# Plancitoxin-1 and a 65-residue minibinder: reading an interface edit by edit

The surface the binder covers is a mixed patch on Plancitoxin-1, a protein of the parasitic worm Trichinella. Strands, helices and loops all contribute to it. Nothing here was measured at the bench: structures and outcomes alike are computed.

Target sequence: MKFNYLDMYAKILRHRFAASIMVWAPADARSKSICRGQHKLQKITSVQLDGVQVSRGADSAKWALIDGKNTVCFTTNDYTATEKRTPGAAVCLENAGVYNAFRAAAFNVEACNN

Starting binder sequence: MSFKIFIIFGNGISVPARFDNLEEVIEPLEEIKEVDKSEEHKESIEKLEENIERTLKRIRSARRK

Modelled complex:
């Protein structure tokens, strides 16, 4: 028996932590940043480590930053319409040093205008 | 360095844990995989481990430059 699952990012992580999130994962055009409401979802569009840019296409890593919680989550799902109901999981780590490192690596983030 | 870990499956089940290093997440995931009866959960845990290892390799490679 299969369970129907919720969107890993928009429904599970964002609501579980009651926080805005920034997402590094393969994404399609139908899976957009969410800028309305108290808790936003912003797509990270570029990652850079010590001056070295990591191509979206060459990196299959998937993780999300949980704003204000010093937390980084590693996930199993892309942020795509197809994967919205695909079974998956996340493991989340609360650590200021780890969070700050990943936050710094999130070089370009799709903006939510005030 | 210490941190708190939550494991969240897509059906909303979570298992809290605390660890000092990022790479220490692998052992708790393996422990859950050994006892969890859901093949779907085991597959998800394997994907998480692969994702974490890829991320660690990229961080380590960048820091050596």
């Amino acid at each position: 028996m299969k369970f129907n699952y919720l969107d890993m990012y928009a429904k599970i992580l964002r609501h579980r932590f009651a926080a805005s999130i920034m997402v590094w994962a393969p994404a399609d055009a139908r899976s957009k940043s969410i800028c309305r409401g108290q808790h936003k979802l912003q797509k990270i569009t570029s990652v850079q480590l010590d001056g070295v840019q990591v191509s979206r296409g060459a990196d299959s890593a998937k993780w999300a930053l949980i704003d204000g919680k010093n937390t980084v989550c590693f996930t199993t799902n892309d942020y795509t319409a197809t994967e919205k109901r695909t079974p998956g999981a996340a493991v989340c780590l609360e650590n200021a040093g780890v969070y700050n490192a990943f936050r710094a690596a999130a070089f370009n983030v799709e903006a939510c205008n005030n | 360095m210490s941190f708190k870990i939550f494991i969240i499956f897509g059906n909303g089940i979570s298992v809290p844990a605390r660890f000092d290093n990022l790479e220490e997440v692998i052992e708790p995931l393996e422990e859950i995989k050994e006892v969890d009866k859901s093949e779907e959960h085991k597959e998800s845990i394997e994907k998480l481990e692969e994702n974490i290892e890829r991320t660690l390799k990229r961080i380590r490679s960048a820091r050596r430059k």

On the target, the strand from Ala90 to Glu94 runs through the patch. Greasy helix residues such as Phe17, Val98 and Phe102 lie around it, along with Trp63 and Phe74 from other strands. Charge comes from Arg16, Asp50, Asp59 and Glu94. The binder offers a first strand (strand 1) and a long second helix (helix 2). The starting design has no pose reliable enough to describe its contacts, and it serves as the first parent.

## I5M + I52N + A62G

What happens when Ile5 in the binder's strand 1 becomes Met, while Ile52 and Ala62 in helix 2 become Asn and Gly? The old residues have no contacts that can be read with confidence.

Result: the design ranks lower than the parent, which stays unchanged. The new residues have no reliable contacts either, so the cause stays open. Placing polar Asn and flexible Gly in a helix is one possible source of the loss.

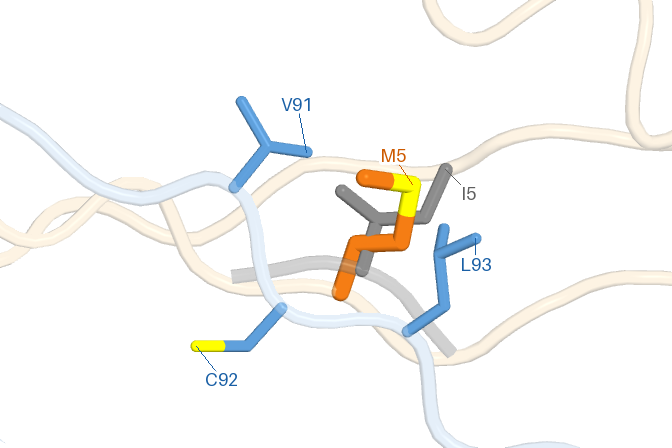
Close-up of I5M, with the old side chain gray, the new one orange, and target residues Val91, Cys92 and Leu93 blue. Here and below, any dashes link polar atoms that lie close in one sampled model; the discussion ignores those that don't recur across predictions.

## I59F

How does an aromatic ring compare with a branched aliphatic chain at position 59, late in the binder's helix 2? Ile59 has no dependable contacts in the parent.

Result: the replacement is computed to be favorable, and the design becomes the new parent. Phe59 packs against the target's Leu49, Phe102 and Ala105. The likely reason is that a broad, greasy ring suits these nonpolar neighbors.

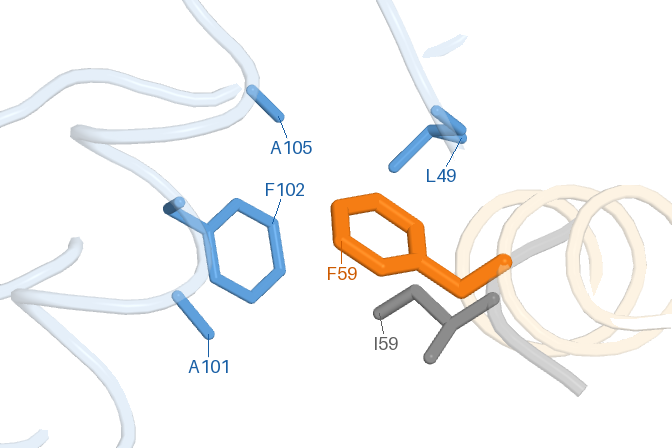
Close-up of I59F with target residues Leu49, Ala101, Phe102 and Ala105.

## F6D + F9W + A62K

Can strand 1 take a charge at position 6 while Trp replaces Phe9 in the following loop and Lys replaces Ala62 in helix 2? In the parent, Phe6 packs on the target's Phe17 and Cys92 and pairs with Cys92 backbone to backbone. Phe9 packs on Ala89, and Ala62 on Leu49.

Result: the design ranks level with the parent, which is kept. Asp6 forms a salt bridge with the target's Arg16, but the Phe6 contacts disappear. Trp9 still packs on Ala89, and Lys62 makes only slight contact with Asp50. Binder Arg58 also loses a hydrogen bond to the backbone of target Ala58. Perhaps the new charge pair offsets the lost packing.

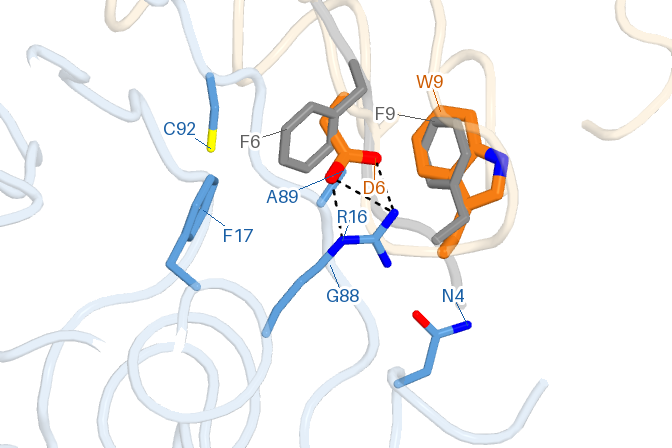
Close-up of F6D and F9W with target residues Asn4, Arg16, Phe17, Gly88, Ala89 and Cys92.

## A62R

What does a long, positive side chain do at position 62 by itself? Ala62, near the end of helix 2, packs on the target's Leu49.

Result: there is no real change in rank, and the parent stays. Arg62 lightly touches Asp50 instead of packing on Leu49, and Arg58 again loses its hydrogen bond to the backbone of target Ala58. Proximity to an opposite charge may roughly balance what is lost.

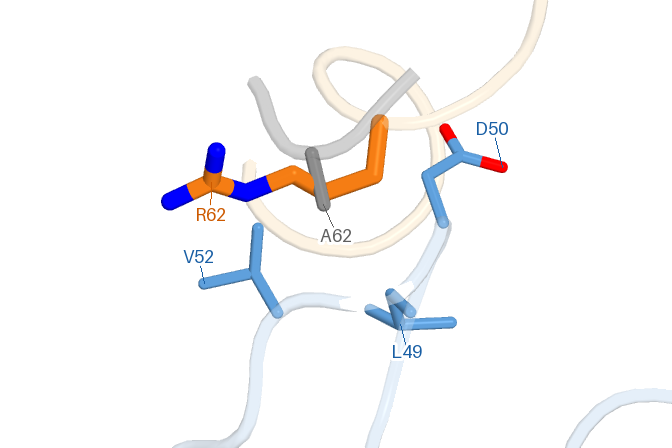
Close-up of A62R with target residues Leu49, Asp50 and Val52.

## S44L + R58Q

What if helix 2 gains a greasy residue at 44 and gives up a charge at 58? Ser44 only grazes the target's Thr76, Gly88 and Ala89. Arg58 is busier: it packs on Leu49, Val54 and Asp59, forms a salt bridge with Asp59, and its side chain hydrogen-bonds to the backbone of Ala58.

Result: the pair is expected to enhance affinity, and both replacements enter the new parent. Leu44 packs on Thr76, Gly88 and Ala89, while Gln58 keeps only light contact with Leu49, Val54, Asp59 and Ala61. Binder Arg54 loses a hydrogen bond to Ser60. The added greasy packing at 44 may outweigh the lost polar contacts, though the two replacements are not separated.

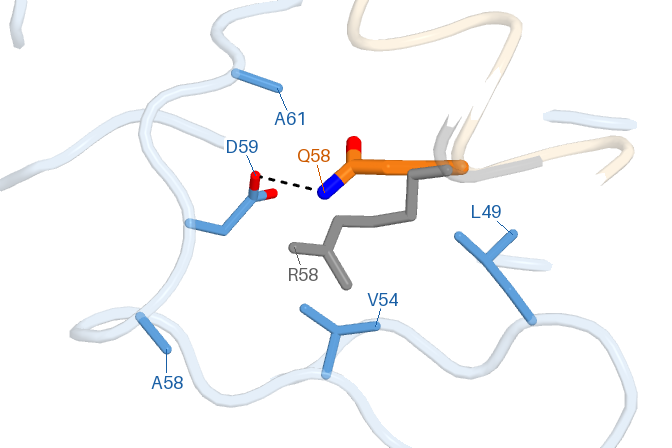
Close-up of R58Q with target residues Leu49, Val54, Ala58, Asp59 and Ala61.

## M1A + I52V + F59Q

How much do three trimmed or more polar side chains matter together? Met1, at the binder's start, lightly touches the target's Asn95. In helix 2, Ile52 packs on Phe74, and Phe59 on Leu49, Phe102 and Ala105.

Result: the design scores below the parent, which carries on. Ala1 and Val52 keep their predecessors' contacts, but Gln59 retains only Phe102. Swapping a greasy ring for a polar chain is the clearest suspect, although the other two replacements may contribute.

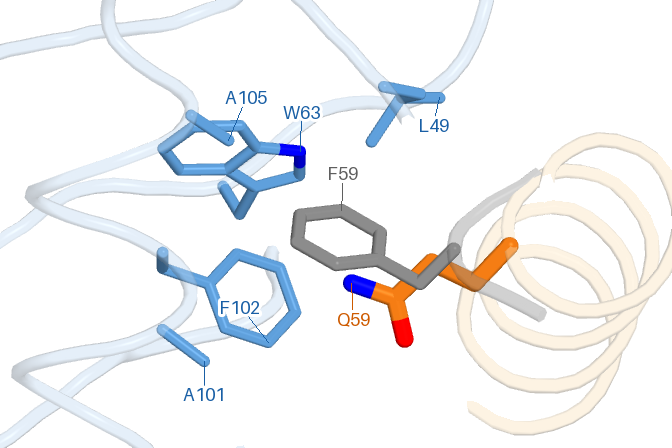
Close-up of F59Q with target residues Leu49, Trp63, Ala101, Phe102 and Ala105.

## S61K

Does a positive charge at position 61 of helix 2 make itself felt? Ser61 has no lasting contact with the target.

Result: the design is computed to be on a par with the parent, which remains in place. Lys61 finds no lasting contact either, which probably explains the small effect.

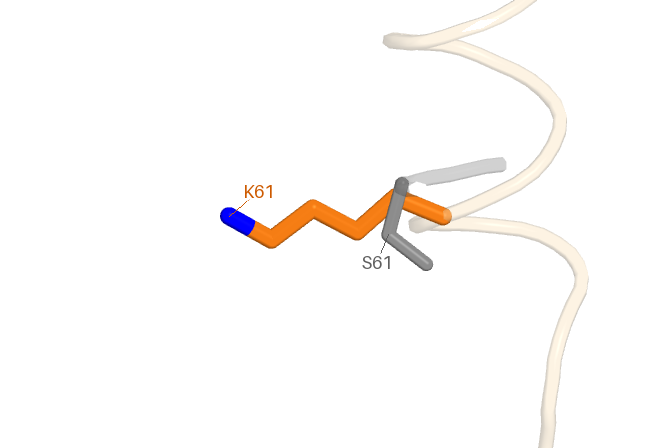
Close-up of S61K, where no target residue is close enough to be drawn.

## A62E

What does a negative charge do at position 62? In the current parent, Ala62 has no lasting contact with the target.

Result: this design and the parent rank about equal, and the parent is retained. Glu62 gains no steady contact, although Arg54 regains its hydrogen bond to the target's Ser60. With nothing firm at the edited site, a small effect is unsurprising.

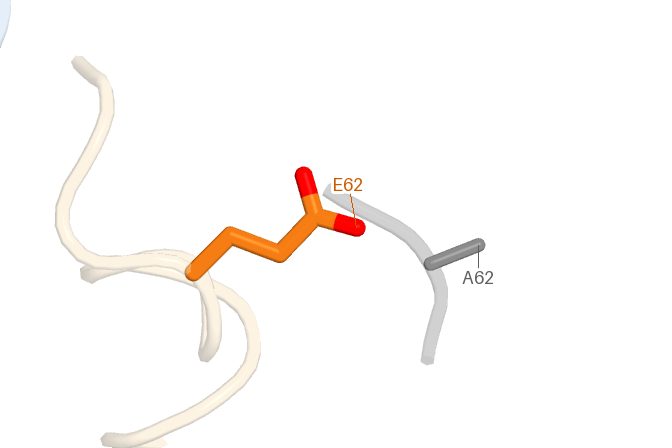
Close-up of A62E, with the old binder laid onto the new pose and no target residue close enough to be drawn.

## K4R + N51Q + R63I

What follows when strand 1 swaps one positive residue for another at 4, while helix 2 gets a longer amide at 51 and a greasy residue at 63? Lys4 lightly touches the target's Cys92, Leu93 and Glu94. The side chain of Asn51 hydrogen-bonds to the backbone of Lys62 and Thr75. Arg63 has no steady contact.

Result: the design ranks far higher, and all three replacements pass into the new parent. Arg4 forms a salt bridge with Glu94 and pairs with it through the backbone. The Gln51 side chain hydrogen-bonds to the backbone of Ser60, and Ile63 packs on Val98. Elsewhere, Ser2 gains a backbone hydrogen bond to Asn95, and Phe6 packs on Phe17 and Cys92, while Leu44 and Lys47 lose Thr76. Opposite charges at Arg4 and Glu94 plausibly help, but no single replacement can be credited.

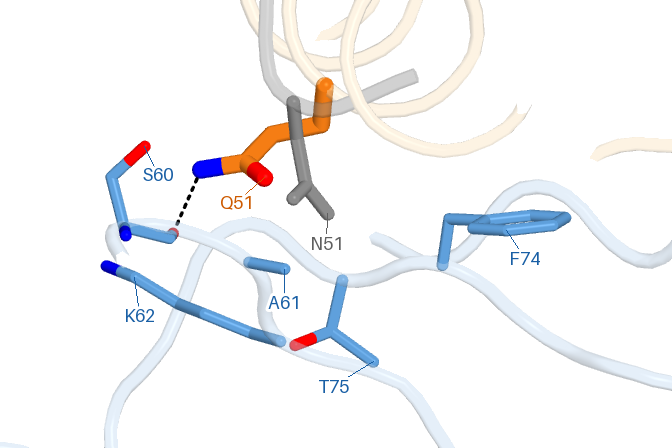
Close-up of N51Q with target residues Ser60, Ala61, Lys62, Phe74 and Thr75.

## L44Y

Would an aromatic ring with a hydroxyl serve position 44 of helix 2? Leu44 packs on the target's Gly88 and Ala89.

Result: the replacement is computed to be strongly unfavorable, so Leu44 stays in the parent. Tyr44 actually touches more: Thr76, Pro87, Gly88 and Ala89, with a side-chain hydrogen bond to the backbone of Pro87. Yet Ile8 loses Cys92, Gly10 loses its backbone hydrogen bond to Arg16, and Thr55 loses Ala61. The larger side chain may disturb the fit elsewhere.

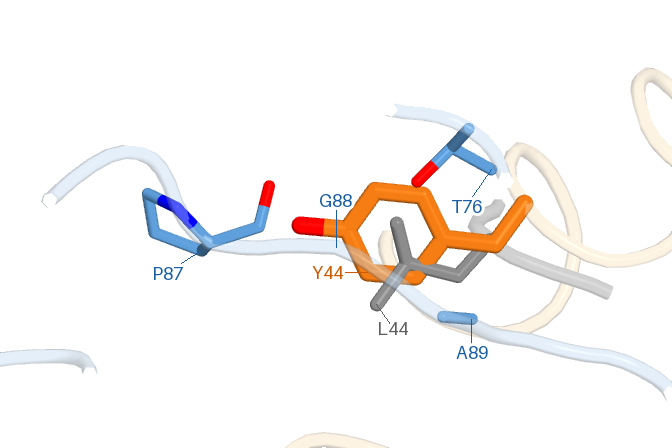
Close-up of L44Y with target residues Thr76, Pro87, Gly88 and Ala89.

## F6S + G10T

What if strand 1 loses a ring at 6 and the next loop gains a side chain at 10? Phe6 packs on the target's Phe17 and Cys92 and pairs with the Cys92 backbone. Gly10 makes a backbone hydrogen bond to Arg16.

Result: the design ranks far lower, and the parent is unchanged. Ser6 keeps the backbone pairing but not the packing. Thr10 pairs through its backbone with target Leu6 and Gly88 and packs on Met8, Ile12 and Gly88, but the bond to Arg16 is gone. Ser2 also loses its bond to Asn95. Small, polar Ser probably cannot replace the ring's greasy contact, though Thr10 may share the blame.

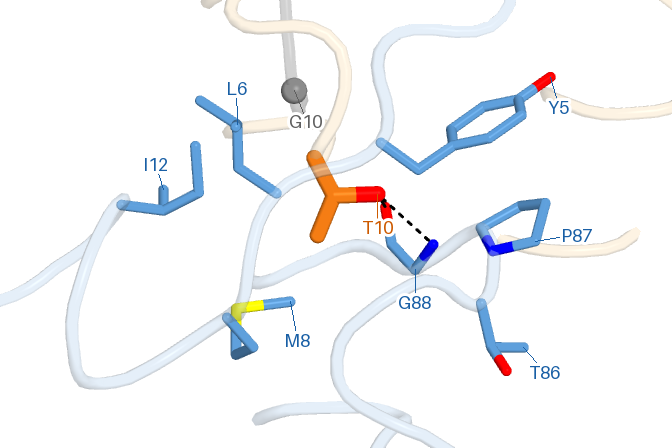
Close-up of G10T with target residues Tyr5, Leu6, Met8, Ile12, Thr86, Pro87 and Gly88.

## I5V + G10T

How does the same loop replacement fare beside a slightly shorter side chain at 5? Ile5, in strand 1, packs on the target's Val91 and Leu93, and Gly10 holds Arg16 through its backbone.

Result: a large reduction in affinity is expected, and the parent stands. Val5 keeps Leu93 but loses Val91, consistent with its smaller size. Thr10 makes the same new contacts around Gly88 and gives up Arg16. Elsewhere, Ser2 loses Asn95, Phe6 loses Cys92 and Ile8 loses Arg16. The two replacements cannot be told apart.

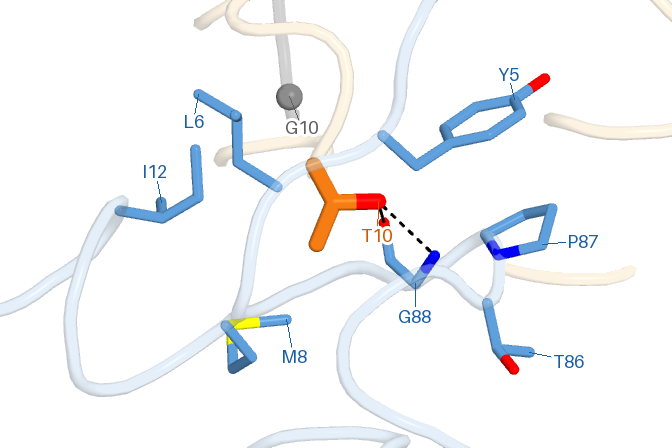
Close-up of G10T beside I5V, with target residues Tyr5, Leu6, Met8, Ile12, Thr86, Pro87 and Gly88.

## F3Y + F6S + I52V

Can three greasy positions be made more polar or smaller at once? In strand 1, Phe3 packs on the target's Leu93, Asn95 and Val98, and Phe6 on Phe17 and Cys92. Ile52, in helix 2, packs on Phe74 and Val91.

Result: the design scores far below the parent, which is kept. Tyr3 loses Val98, Ser6 retains only its backbone pairing with Cys92, and Val52 loses Val91. Reduced greasy contact is the likely common thread, with no way to divide the loss.

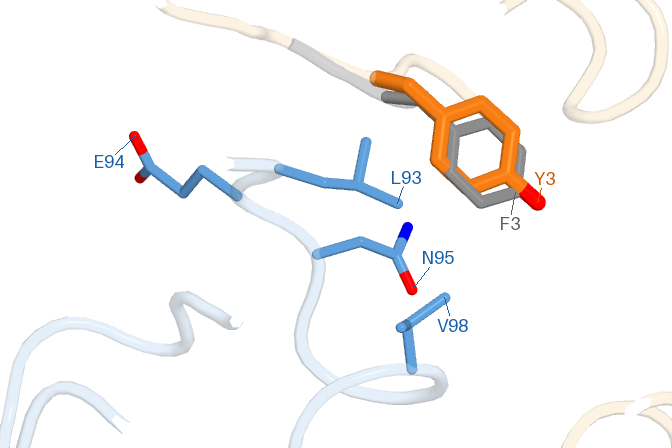
Close-up of F3Y with target residues Leu93, Glu94, Asn95 and Val98.

## H41V

Does a helix 2 position without steady target contact matter? His41 is such a residue, and here Val replaces it alone.

Result: the design ranks far below the parent, so His41 remains. Val41 makes no steady contact either. Elsewhere, Phe3 loses Val98, Phe6 loses Cys92 and Ile8 loses Arg16, while Leu44 gains Pro87. The contacts at position 41 do not explain so large a drop.

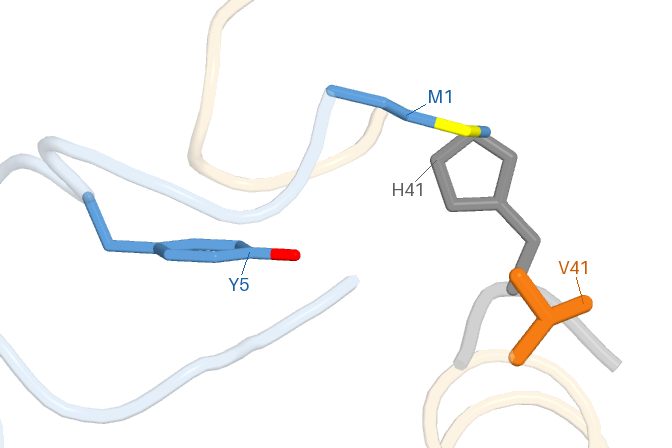
Close-up of H41V with target residues Met1 and Tyr5.

## G10T + E40L

What if Thr10 is joined by a greasy residue at 40 in helix 2? Glu40 only brushes the target's Pro87, and Gly10 makes its backbone hydrogen bond to Arg16.

Result: the combination is computed to be highly unfavorable, leaving the parent as it was. Leu40 does pack on Pro87, and Thr10 gains its contacts around Gly88. However, Ser2 loses Asn95, Phe3 loses Leu93 and Ile8 loses Arg16. The added side chain at 10 may unsettle the neighboring strand, but Leu40 is not cleared.

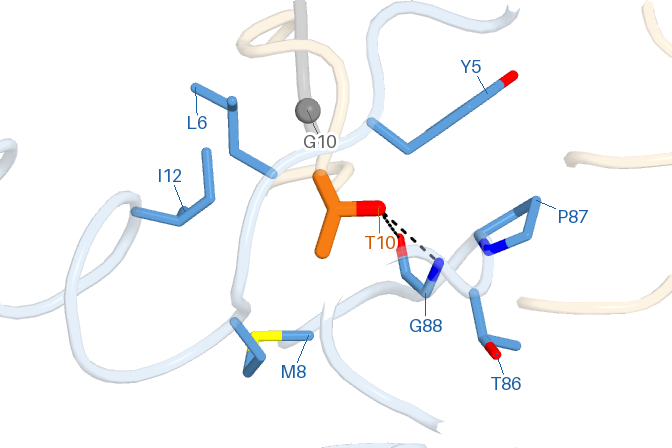
Close-up of G10T beside E40L, with target residues Tyr5, Leu6, Met8, Ile12, Thr86, Pro87 and Gly88.

## F3Y + S14V + I45L

How does Tyr3 behave beside two changes at quiet positions? Phe3 packs on the target's Leu93, Asn95 and Val98. Ser14, in a loop, and Ile45, in helix 2, have no steady contact.

Result: affinity is expected to be reduced, and the parent holds its place. Tyr3 again misses Val98, Val14 lightly touches Arg16, and Leu45 touches nothing steadily. Phe6 loses Phe17 and Cys92, and Ser2 loses Asn95. Tyr's added polarity may suit this greasy spot less well, but the other replacements could matter too.

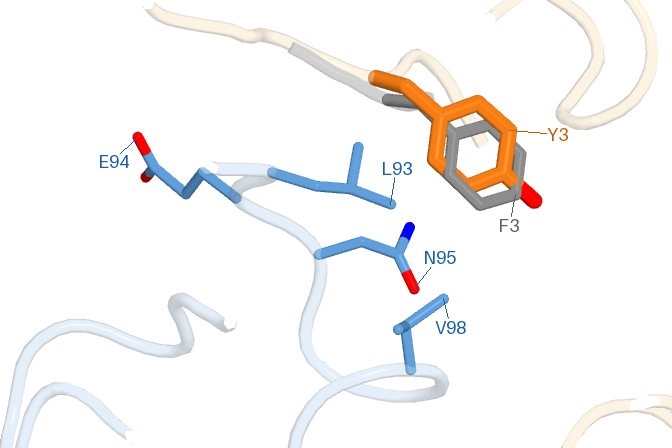
Close-up of F3Y beside S14V and I45L, with target residues Leu93, Glu94, Asn95 and Val98.

## G10T + A62E

What happens when Thr10 is paired with Glu62? Gly10 makes its backbone hydrogen bond to the target's Arg16, and Ala62 lightly touches Leu49 and Ala101.

Result: the design ranks far lower than the parent. Glu62 packs on Leu49 and its side chain hydrogen-bonds to the backbone of Asp50, but its charge sits near Asp50's like charge. Thr10 repeats its earlier contacts, while Ile8 loses Arg16 and Cys92 and Leu29 loses Val91. Charge repulsion may contribute, though the shares of the two replacements are unknown.

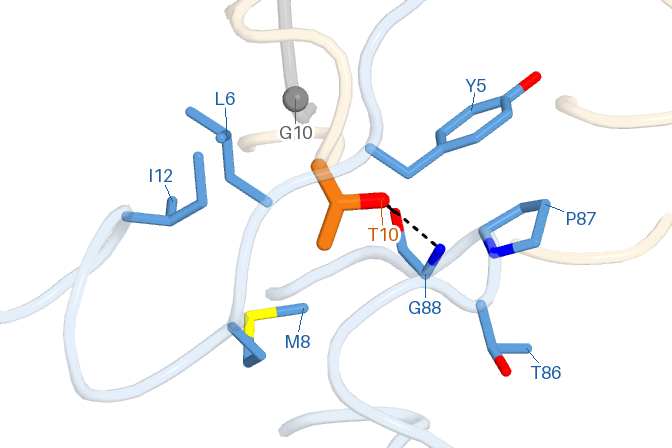
Close-up of G10T beside A62E, with target residues Tyr5, Leu6, Met8, Ile12, Thr86, Pro87 and Gly88.

## The best design and what this target wants

The best design overall is the parent set by K4R + N51Q + R63I, which also carries I59F and S44L + R58Q. It ranks far above the starting design, and its modelled interface is confident.

Final binder sequence: MSFRIFIIFGNGISVPARFDNLEEVIEPLEEIKEVDKSEEHKELIEKLEEQIERTLKQFRSAIRK

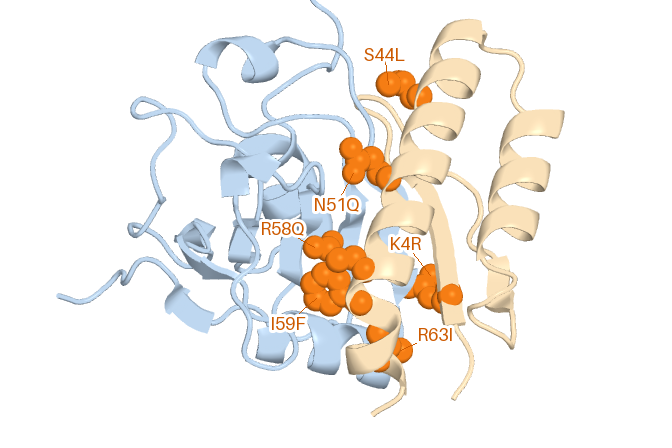
The whole final complex, with the target pale blue, the binder pale orange, and side chains that differ from the start as orange spheres.

The predictions favor a binder strand that pairs with the target's Ala90 to Glu94 strand and offers greasy side chains. Phe3, Ile5 and Phe6 fill that role, and every later design that trimmed them or made them more polar ranks lower, always in combination. An earlier design with Asp6 held level, so a charge facing Arg16 is not excluded. At position 4, Arg suits Glu94.

Helix 2 should bring greasy bulk to the target's Phe74, Phe102 and neighbors, through Ile52, Thr55, Leu56 and Phe59. Phe59 has the clearest support, since it improved the design alone. Leu is favored over Tyr at 44, Gln51 offers a side-chain hydrogen bond to Ser60, and Ile63 adds contact with Val98.

Gly is the safer choice at 10: every design with Thr there ranks far lower, though never with Thr as the only change. His41 is also best kept, for reasons the contacts do not show. Positions 61 and 62 tolerated charge in earlier parents, but brought no gain. The broader caution is that extra local contacts, as with Tyr44, do not guarantee a better predicted binder if contacts elsewhere are lost.